Binding the strands and loops of an ester cyclase

The binder covered a patch of strands and nearby loops on an ester cyclase from Pseudorhodoferax sp. Leaf265, a surface that mixes nonpolar side chains with charged groups and accessible backbone. All structures and binding effects described here were computed, not measured.

Target sequence: MVTDTTDLGEAAKAVIRRNTAEVQGGGNWALFDELFADEFLDHTPQPHCTPDKAGALGLYKKLREAFPDFHAVIHWQRADGDVVTTFKTYHGTHQGDFLGIPASGKSIQFETVDAMRVQGGKITEHWGVANLYSVLTQLDALPR

Starting minibinder, 74 residues: MKEIFYKKKGLNYRVFFSKFEEDGKLYLTVLIKAYIMLDGEPIYPEERSKVVPFPGDDDSDENLRKIIKERILN

Folding the sequences together gives this model.
């Protein structure tokens, strides 16, 4: 008996939740290597990031360097086969350099809606929109 | 996700979509990234998303693309 699409979608959601909580929110880089496929493709890479696994890792590390308490609250996840769309708000305290802006001690938050394909327990693709510009606005109040 | 290329008012759009069903109703999740090319690099002046109900029950790829172009992008 094959697993129905509901079971596949729930398994994919669980992988993404582990990435969100343990990798992005916990800095578990060994788990990053386990969860991301070697041929991972980001269809919508952030500026100056390569569209591959190394680019994703670099971005995650830069975020945790700037915001050591970086974490997310997931609002919902929806599946379309093996592609899961996730809406979440990220939070952090600005305690390191971010894009040339010295640590300000300010709390920031930003929303994302992104999709990931999960195949064989591994994240293989990403698409997303993010409100990262609002982070820059949130940090602009204190010149250094 | 599946992709639509779209042009409006001098901007190019990369649009991605997926569907889901909740309480017997169909919905679309649509990611919209407007861009222009400046010196060979994309600049993204607009990034947004929508979750919208979908009327009817024809969830074929052709119909979803038509609805997105006519009712969401236009």
């Amino acid at each position: 008996m094959v697993t129905d699409t509901t079971d596949l979608g729930e398994a994919a959601k669980a992988v993404i939740r582990r990435n969100t909580a343990e990798v992005q929110g916990g800095g578990n880089w060994a788990l990053f290597d386990e969860l991301f496929a070697d041929e991972f493709l980001d269809h919508t890479p952030q500026p100056h990031c390569t569209p591959d696994k190394a680019g994703a890792l670099g971005l995650y590390k830069k975020l945790r360097e700037a915001f050591p308490d970086f974490h997310a609250v997931i609002h919902w996840q929806r599946a379309d086969g093996d592609v899961v769309t996730t809406f979440k708000t990220y939070h952090g305290t600005h305690q390191g350099d971010f894009l040339g802006i010295p640590a300000s001690g300010k709390s920031i938050q930003f929303e994302t809606v992104d999709a990931m394909r999960v195949q064989g327990g591994k994240i293989t693709e990403h698409w997303g929109v993010a409100n990262l510009y609002s982070v820059l606005t949130q940090l602009d109040a204190l010149p250094r | 996700m599946k992709e639509i290329f779209y042009k409006k008012k001098g901007l190019n759009y990369r649009v991605f979509f997926s569907k889901f069903e909740e309480d017997g109703k169909l919905y679309l999740t649509v990611l919209i990234k407007a861009y222009i090319m400046l010196d060979g690099e994309p600049i993204y002046p607009e990034e947004r998303s929508k979750v919208v109900p979908f009327p009817g029950d024809d969830d074929s790829d052709e119909n979803l693309r038509k609805i997105i172009k006519e009712r969401i992008l236009n």

The binder met this surface through its second, third and fifth strands and its N-terminal loop. Each trial altered the current lead, initially the starting design, and substitutions were carried forward only when predicted binding improved.

In the first trial, the R48Y+S49A variant was predicted to bind the target better. On the binder's fifth strand, Tyr48 only grazed target Val129, as arginine had, and Ala49 kept serine's contact with target Val113. Removing a hydroxyl beside valine may have suited that nonpolar spot, though neither substitution was tested alone. This variant became the current lead.

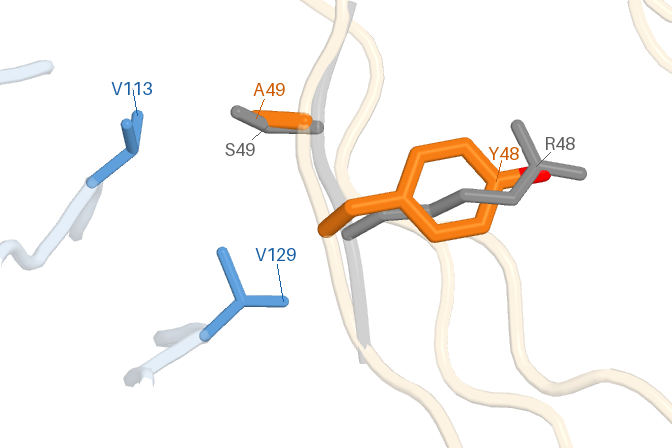
R48Y+S49A near target Val113 and Val129, with old side chains gray, new ones orange and target residues blue. These views use one predicted model apiece and draw its polar contacts as dashes; the text follows the consensus of the predictions, so the two can differ.

Predicted binding strength for F20Q+E47L was far lower than for the current lead. Binder Phe20, on the second strand, had rested against target Arg78, while Glu47, on the fifth, had touched target Val129 and hydrogen-bonded to the backbone of Ala130. Leucine's side chain cannot make that bond, but no reliable pose emerged to show what had changed.

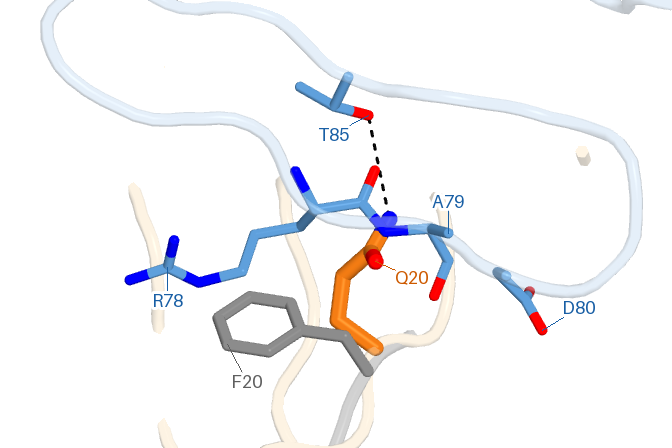
F20Q with target Arg78, Ala79, Asp80 and Thr85.

Modelled engagement of the target by M1S+S18G waned sharply, leaving the binder's placement uncertain. Its N-terminal Met1 had lain against target Ala115 and Trp127, and second-strand Ser18 had touched target Asp80 and hydrogen-bonded to Thr85. Serine offers little of methionine's nonpolar reach, and glycine may have loosened the strand.

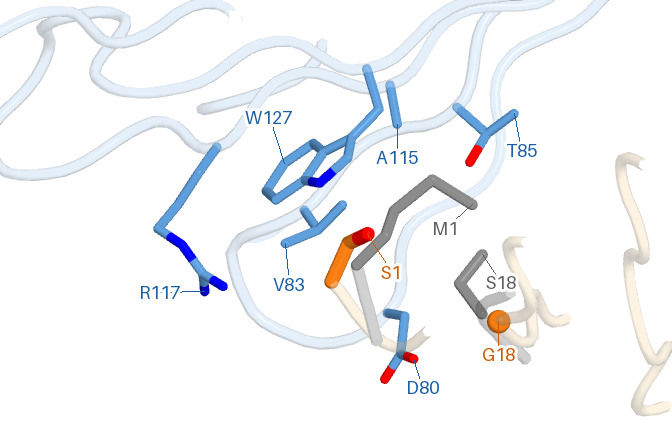
M1S+S18G laid onto the current lead's pose, near target Asp80, Thr85, Ala115 and Trp127.

When R14M+E47N was introduced, the predicted complex was much weaker. Second-strand Arg14 had hydrogen-bonded to the backbone of target His43, a loop residue that methionine only brushed. Asn47 still touched target Val129 but lost the bond to Ala130. Binder Ser18 also lost its bond to target Thr85, and binder Leu31 its contact with target Gly128, so the damage may have been cumulative.

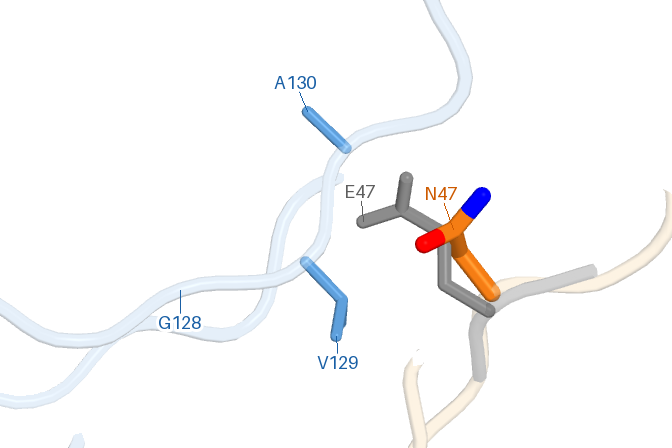
E47N beside target Gly128, Val129 and Ala130.

After E22Q+E47I, the binder was expected to bind far more loosely, and its pose was unresolved. Second-strand Glu22 had formed a salt bridge with target Arg78, which neutral glutamine cannot reproduce. Isoleucine also removed the hydrogen-bonding group that had faced target Ala130, so either change could have contributed.

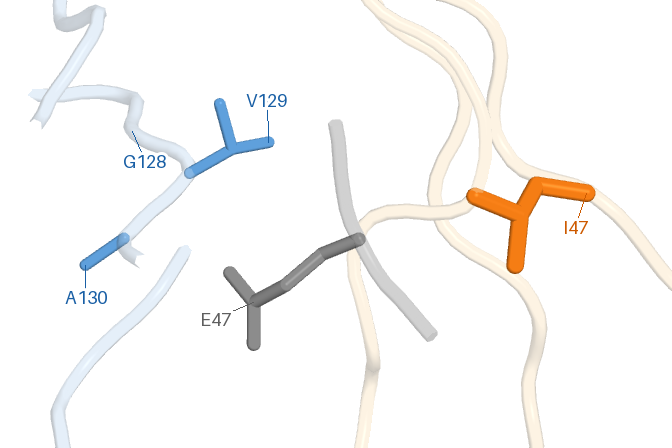
E47I laid onto the current lead's pose, beside target Gly128, Val129 and Ala130.

The F20T+E47Q variant was predicted to bind about as well as the current lead, which was retained. Binder Thr20 touched target Arg78 and Ala79, and Gln47 stayed against target Val129 without the bond to Ala130. Binder Glu21 gained a backbone hydrogen bond with target Ala79, and binder Glu22 and Tyr27 settled against Arg78. These gains may have offset the losses, which included the bonds from binder Ser18 and Lys19 to target Thr85 and Asp80, and binder Leu31's contact with Gly128. Neither the ring at position 20 nor the charge at 47 appeared indispensable.

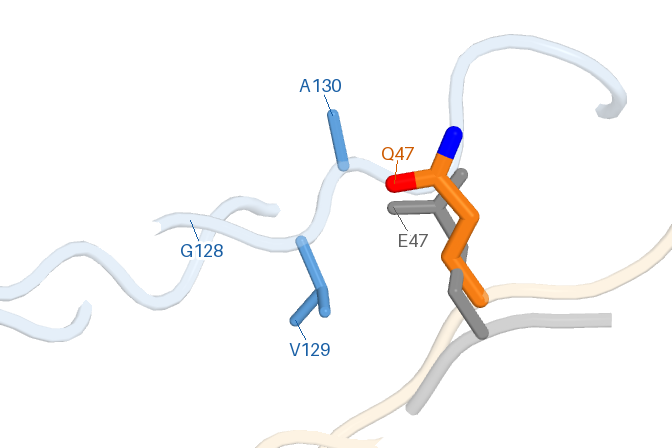
E47Q beside target Gly128, Val129 and Ala130.

Computed binding strength for E47V+A49V fell far below that of the current lead, with no dependable pose. Both fifth-strand positions received a branched, nonpolar side chain. Val47 could not hydrogen-bond to target Ala130 as glutamate had, and Val49 may have crowded target Val113, where alanine had fitted.

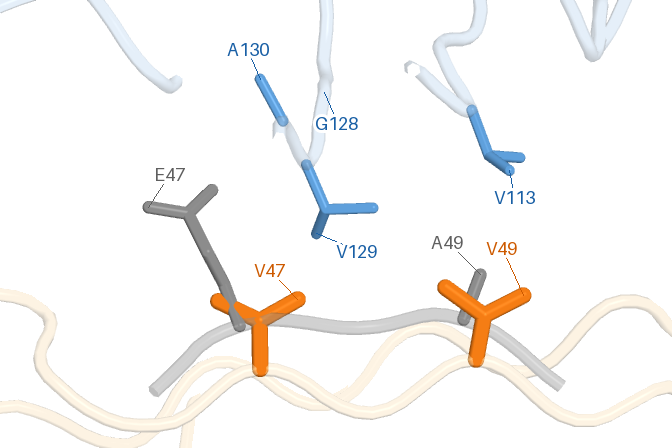
E47V+A49V laid onto the current lead's pose, near target Val113, Val129 and Ala130.

Predicted engagement by M1A+F16N dropped steeply, and the binder could not be placed with confidence. Binder Met1 and second-strand Phe16 had both leaned on target Trp127, with Phe16 also reaching Thr44. Short alanine and polar asparagine probably offered too little nonpolar surface to cover the tryptophan ring.

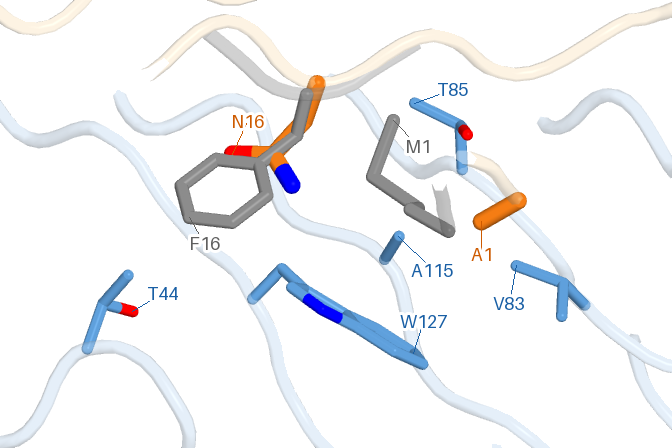
M1A+F16N laid onto the current lead's pose, near target Thr44, Ala115 and Trp127.

With F20H+E47W, the modelled complex was much weaker and its geometry uncertain. Histidine put a more polar ring where binder Phe20 had met target Arg78. Tryptophan replaced the flexible glutamate beside target Val129 and Ala130 with a large, rigid group that may have been hard to accommodate.

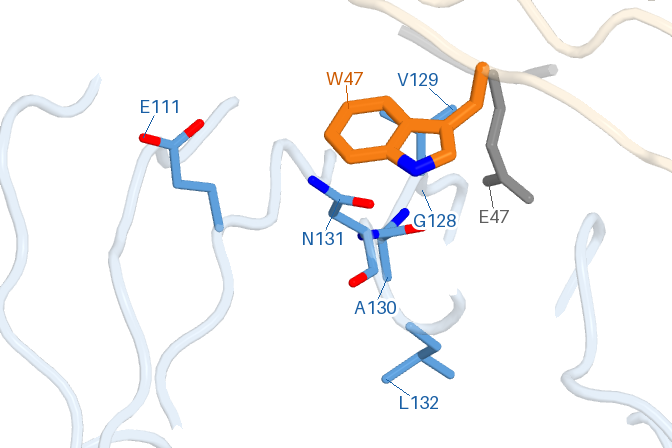
E47W among target Glu111, Val129, Ala130 and Leu132.

After K19P+E22S, the binder was predicted to hold far more loosely, without a settled pose. Binder Lys19 had touched target Asp80 and hydrogen-bonded to it through the backbone. Proline lacks a backbone NH and tends to distort strands, while serine gave up the charge that paired with target Arg78.

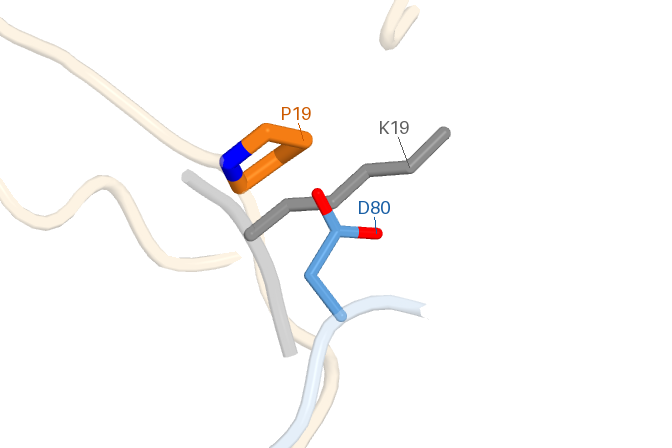
K19P beside target Asp80.

The E47W+Y48V variant was predicted to bind far worse. Binder Trp47 lay against target Val129 and Ala130 but made no hydrogen bond there, and Val48 grazed Val129 as tyrosine had. Binder Leu31 lost contact with target Gly128. The contacts did not fully explain so large a decline, though tryptophan's bulk may have disturbed the fit.

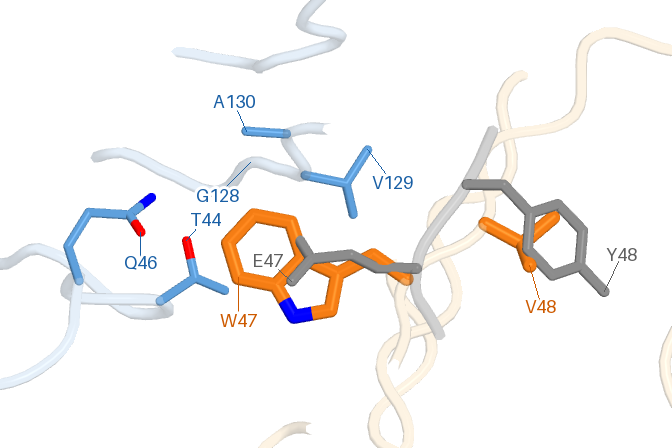
E47W+Y48V near target Thr44, Gln46, Val129 and Ala130.

Binding strength for F20E+E22L was computed to be much lower, and no trustworthy pose was found. The pair moved the negative charge along the binder's second strand, from position 22 to 20. An acid merely near target Arg78 seemed a poor replacement for the original ring contact and salt bridge.

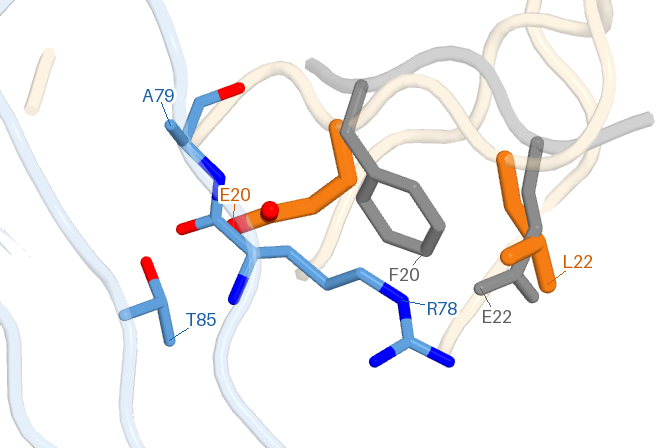
F20E+E22L laid onto the current lead's pose, near target Arg78, Ala79 and Thr85.

Engagement by M1N+K19N weakened greatly in the prediction, again with uncertain placement. Asparagine brought a polar amide to binder position 1, probably a poor match for target Ala115 and Trp127. At position 19 it could in principle preserve the backbone bond to target Asp80, but it removed a positive charge near that acid.

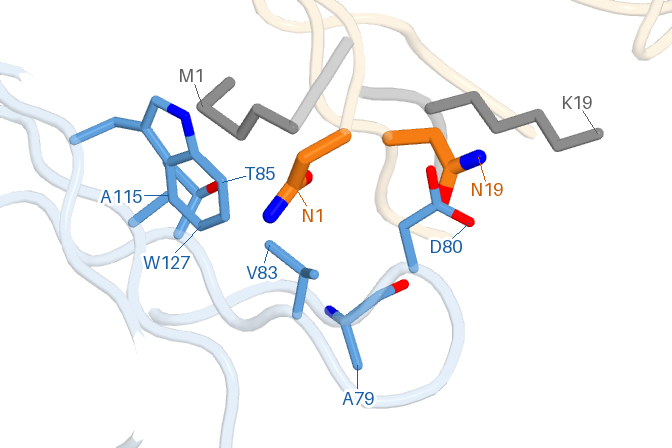
M1N+K19N laid onto the current lead's pose, near target Asp80, Ala115 and Trp127.

When E22D+K33Q was introduced, the predicted complex was far weaker. Binder Asp22 kept the salt bridge with target Arg78. Third-strand Lys33 had touched target Thr44 and Val129 and hydrogen-bonded to the Gly128 backbone, whereas glutamine only skimmed Thr44. Binder Phe16 gained contact with target His43, but Ser18 lost its bond to target Thr85, and binder Thr29 and Leu31 lost contact with Thr85 and Gly128, respectively. The shorter side chains may have shifted the fit.

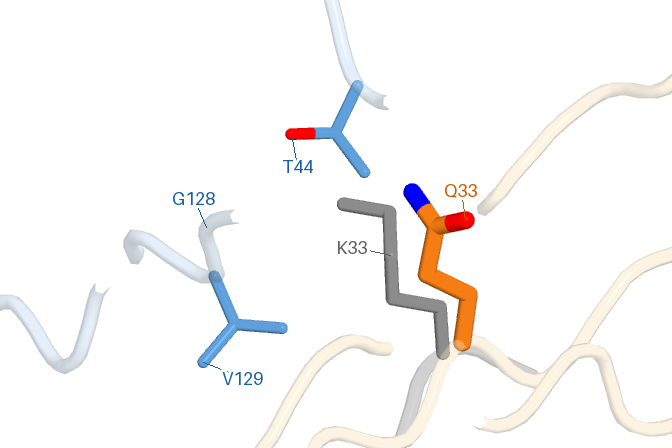
K33Q near target Thr44, Gly128 and Val129.

After R14N+F16L, the binder was expected to bind much more loosely, and its position was unclear. Asparagine probably lacked arginine's reach to the backbone of target His43. Leucine remained nonpolar but offered no flat ring to target Thr44 and Trp127. The two effects could not be separated.

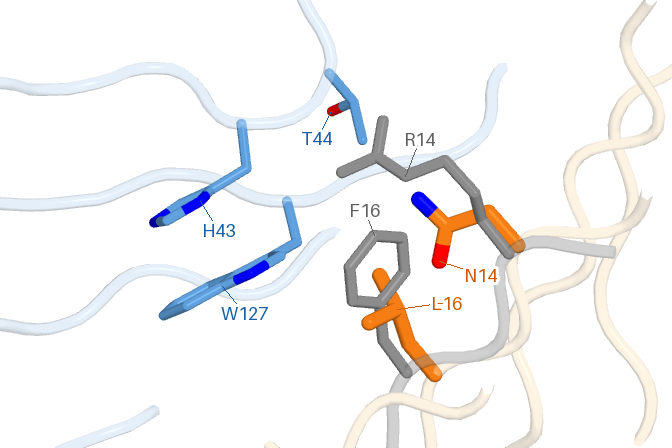
R14N+F16L near target His43, Thr44 and Trp127.

The F20L+K33E variant was predicted to bind far worse and gave no credible pose. Leucine replaced the binder's ring beside target Arg78, while glutamate reversed the charge near target Thr44, Gly128 and Val129. Since a nonaromatic residue had once been tolerated at position 20, the charge reversal was a plausible, unproven cause.

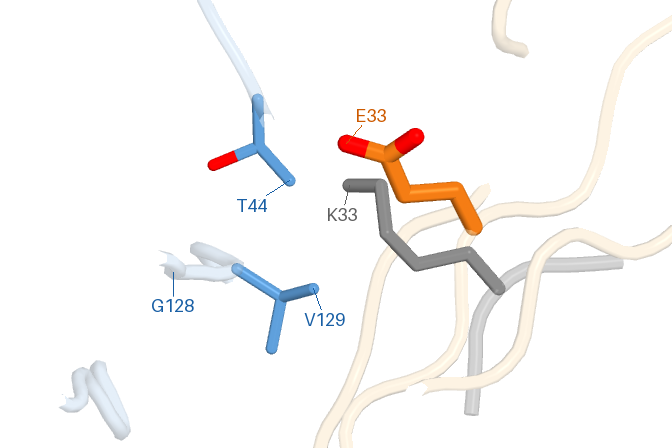
K33E near target Thr44, Gly128 and Val129.

Predicted binding strength for F20Y+E22S was far below that of the current lead. Binder Tyr20 preserved the contact with target Arg78, but Ser22 made no lasting contact with the target. The missing salt bridge was the likeliest explanation, although an effect of tyrosine's hydroxyl could not be excluded.

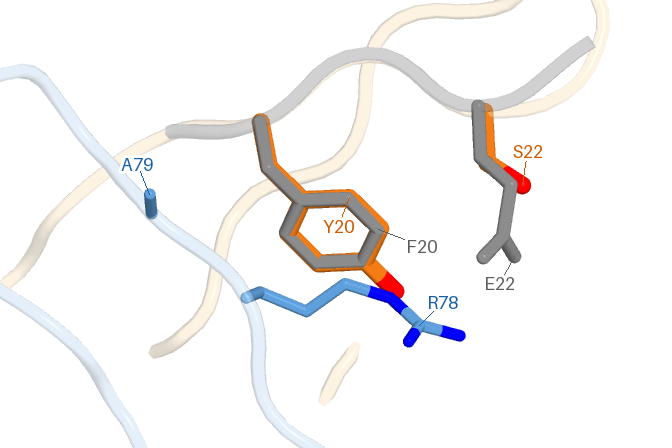
F20Y+E22S beside target Arg78 and Ala79.

Modelled engagement by K19L+E22R diminished sharply, with no well-defined pose. Leucine removed the binder's positive charge near target Asp80, and Arg22 put a positive charge where glutamate had paired with target Arg78. Repulsion between the arginines may have compounded the loss.

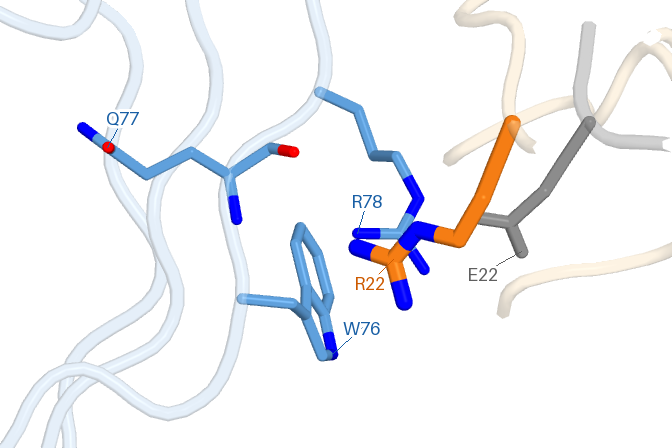
E22R laid onto the current lead's pose, near target Trp76, Gln77 and Arg78.

When L11F+I32V was introduced, the predicted complex was tighter. Neither leucine nor phenylalanine at second-strand position 11 made steady contact with the target, and third-strand Val32 only brushed target Val129, as isoleucine had. Binder Ser18 even lost its contacts with target Asp80 and Thr85, and binder Lys33 its bond to Gly128. The contacts did not explain the gain, which may have arisen within the binder's own fold. This variant became the current lead.

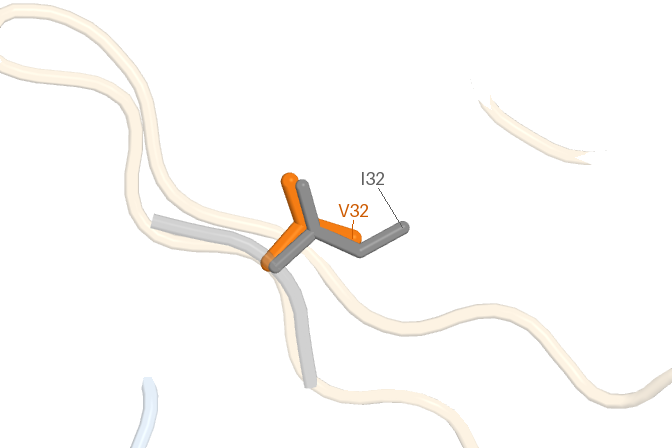
I32V, with no target residue close enough to be drawn.

The best design overall carried L11F+I32V+R48Y+S49A. It was predicted to bind far better than the starting design, with a confidently modelled interface.

Final sequence: MKEIFYKKKGFNYRVFFSKFEEDGKLYLTVLVKAYIMLDGEPIYPEEYAKVVPFPGDDDSDENLRKIIKERILN

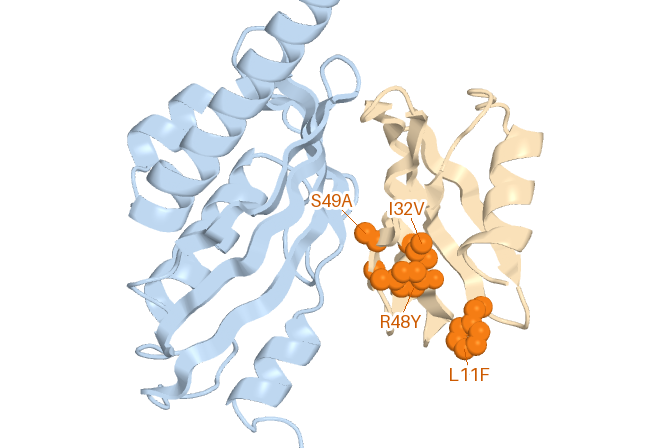
The final complex, with the target pale blue, the binder pale orange and side chains that differ from the start shown as orange spheres.

The predictions favored a nonpolar core for this target: binder Met1, Phe16 and Leu31 around target Trp127, with Leu31 also covering Val113, Gly128 and Val129, and a small residue such as Ala49 against Val113. Around that core, they favored an acid at binder position 22 and a packing side chain at 20 for target Arg78, Lys19 beside target Asp80, and long, basic Arg14 and Lys33 near target His43 and Thr44. Position 47 appeared to suit glutamate, or possibly glutamine, beside target Val129 and Ala130. The hydrogen bonds from binder Ser18 and Lys33 seemed dispensable.

The predictions disfavored variants that shortened Met1, replaced Phe16, removed the acid at 22 or the lysine at 19 or 33, or put a nonpolar side chain at 47. Because every substitution was tested with a partner, these preferences remain inferences about individual positions.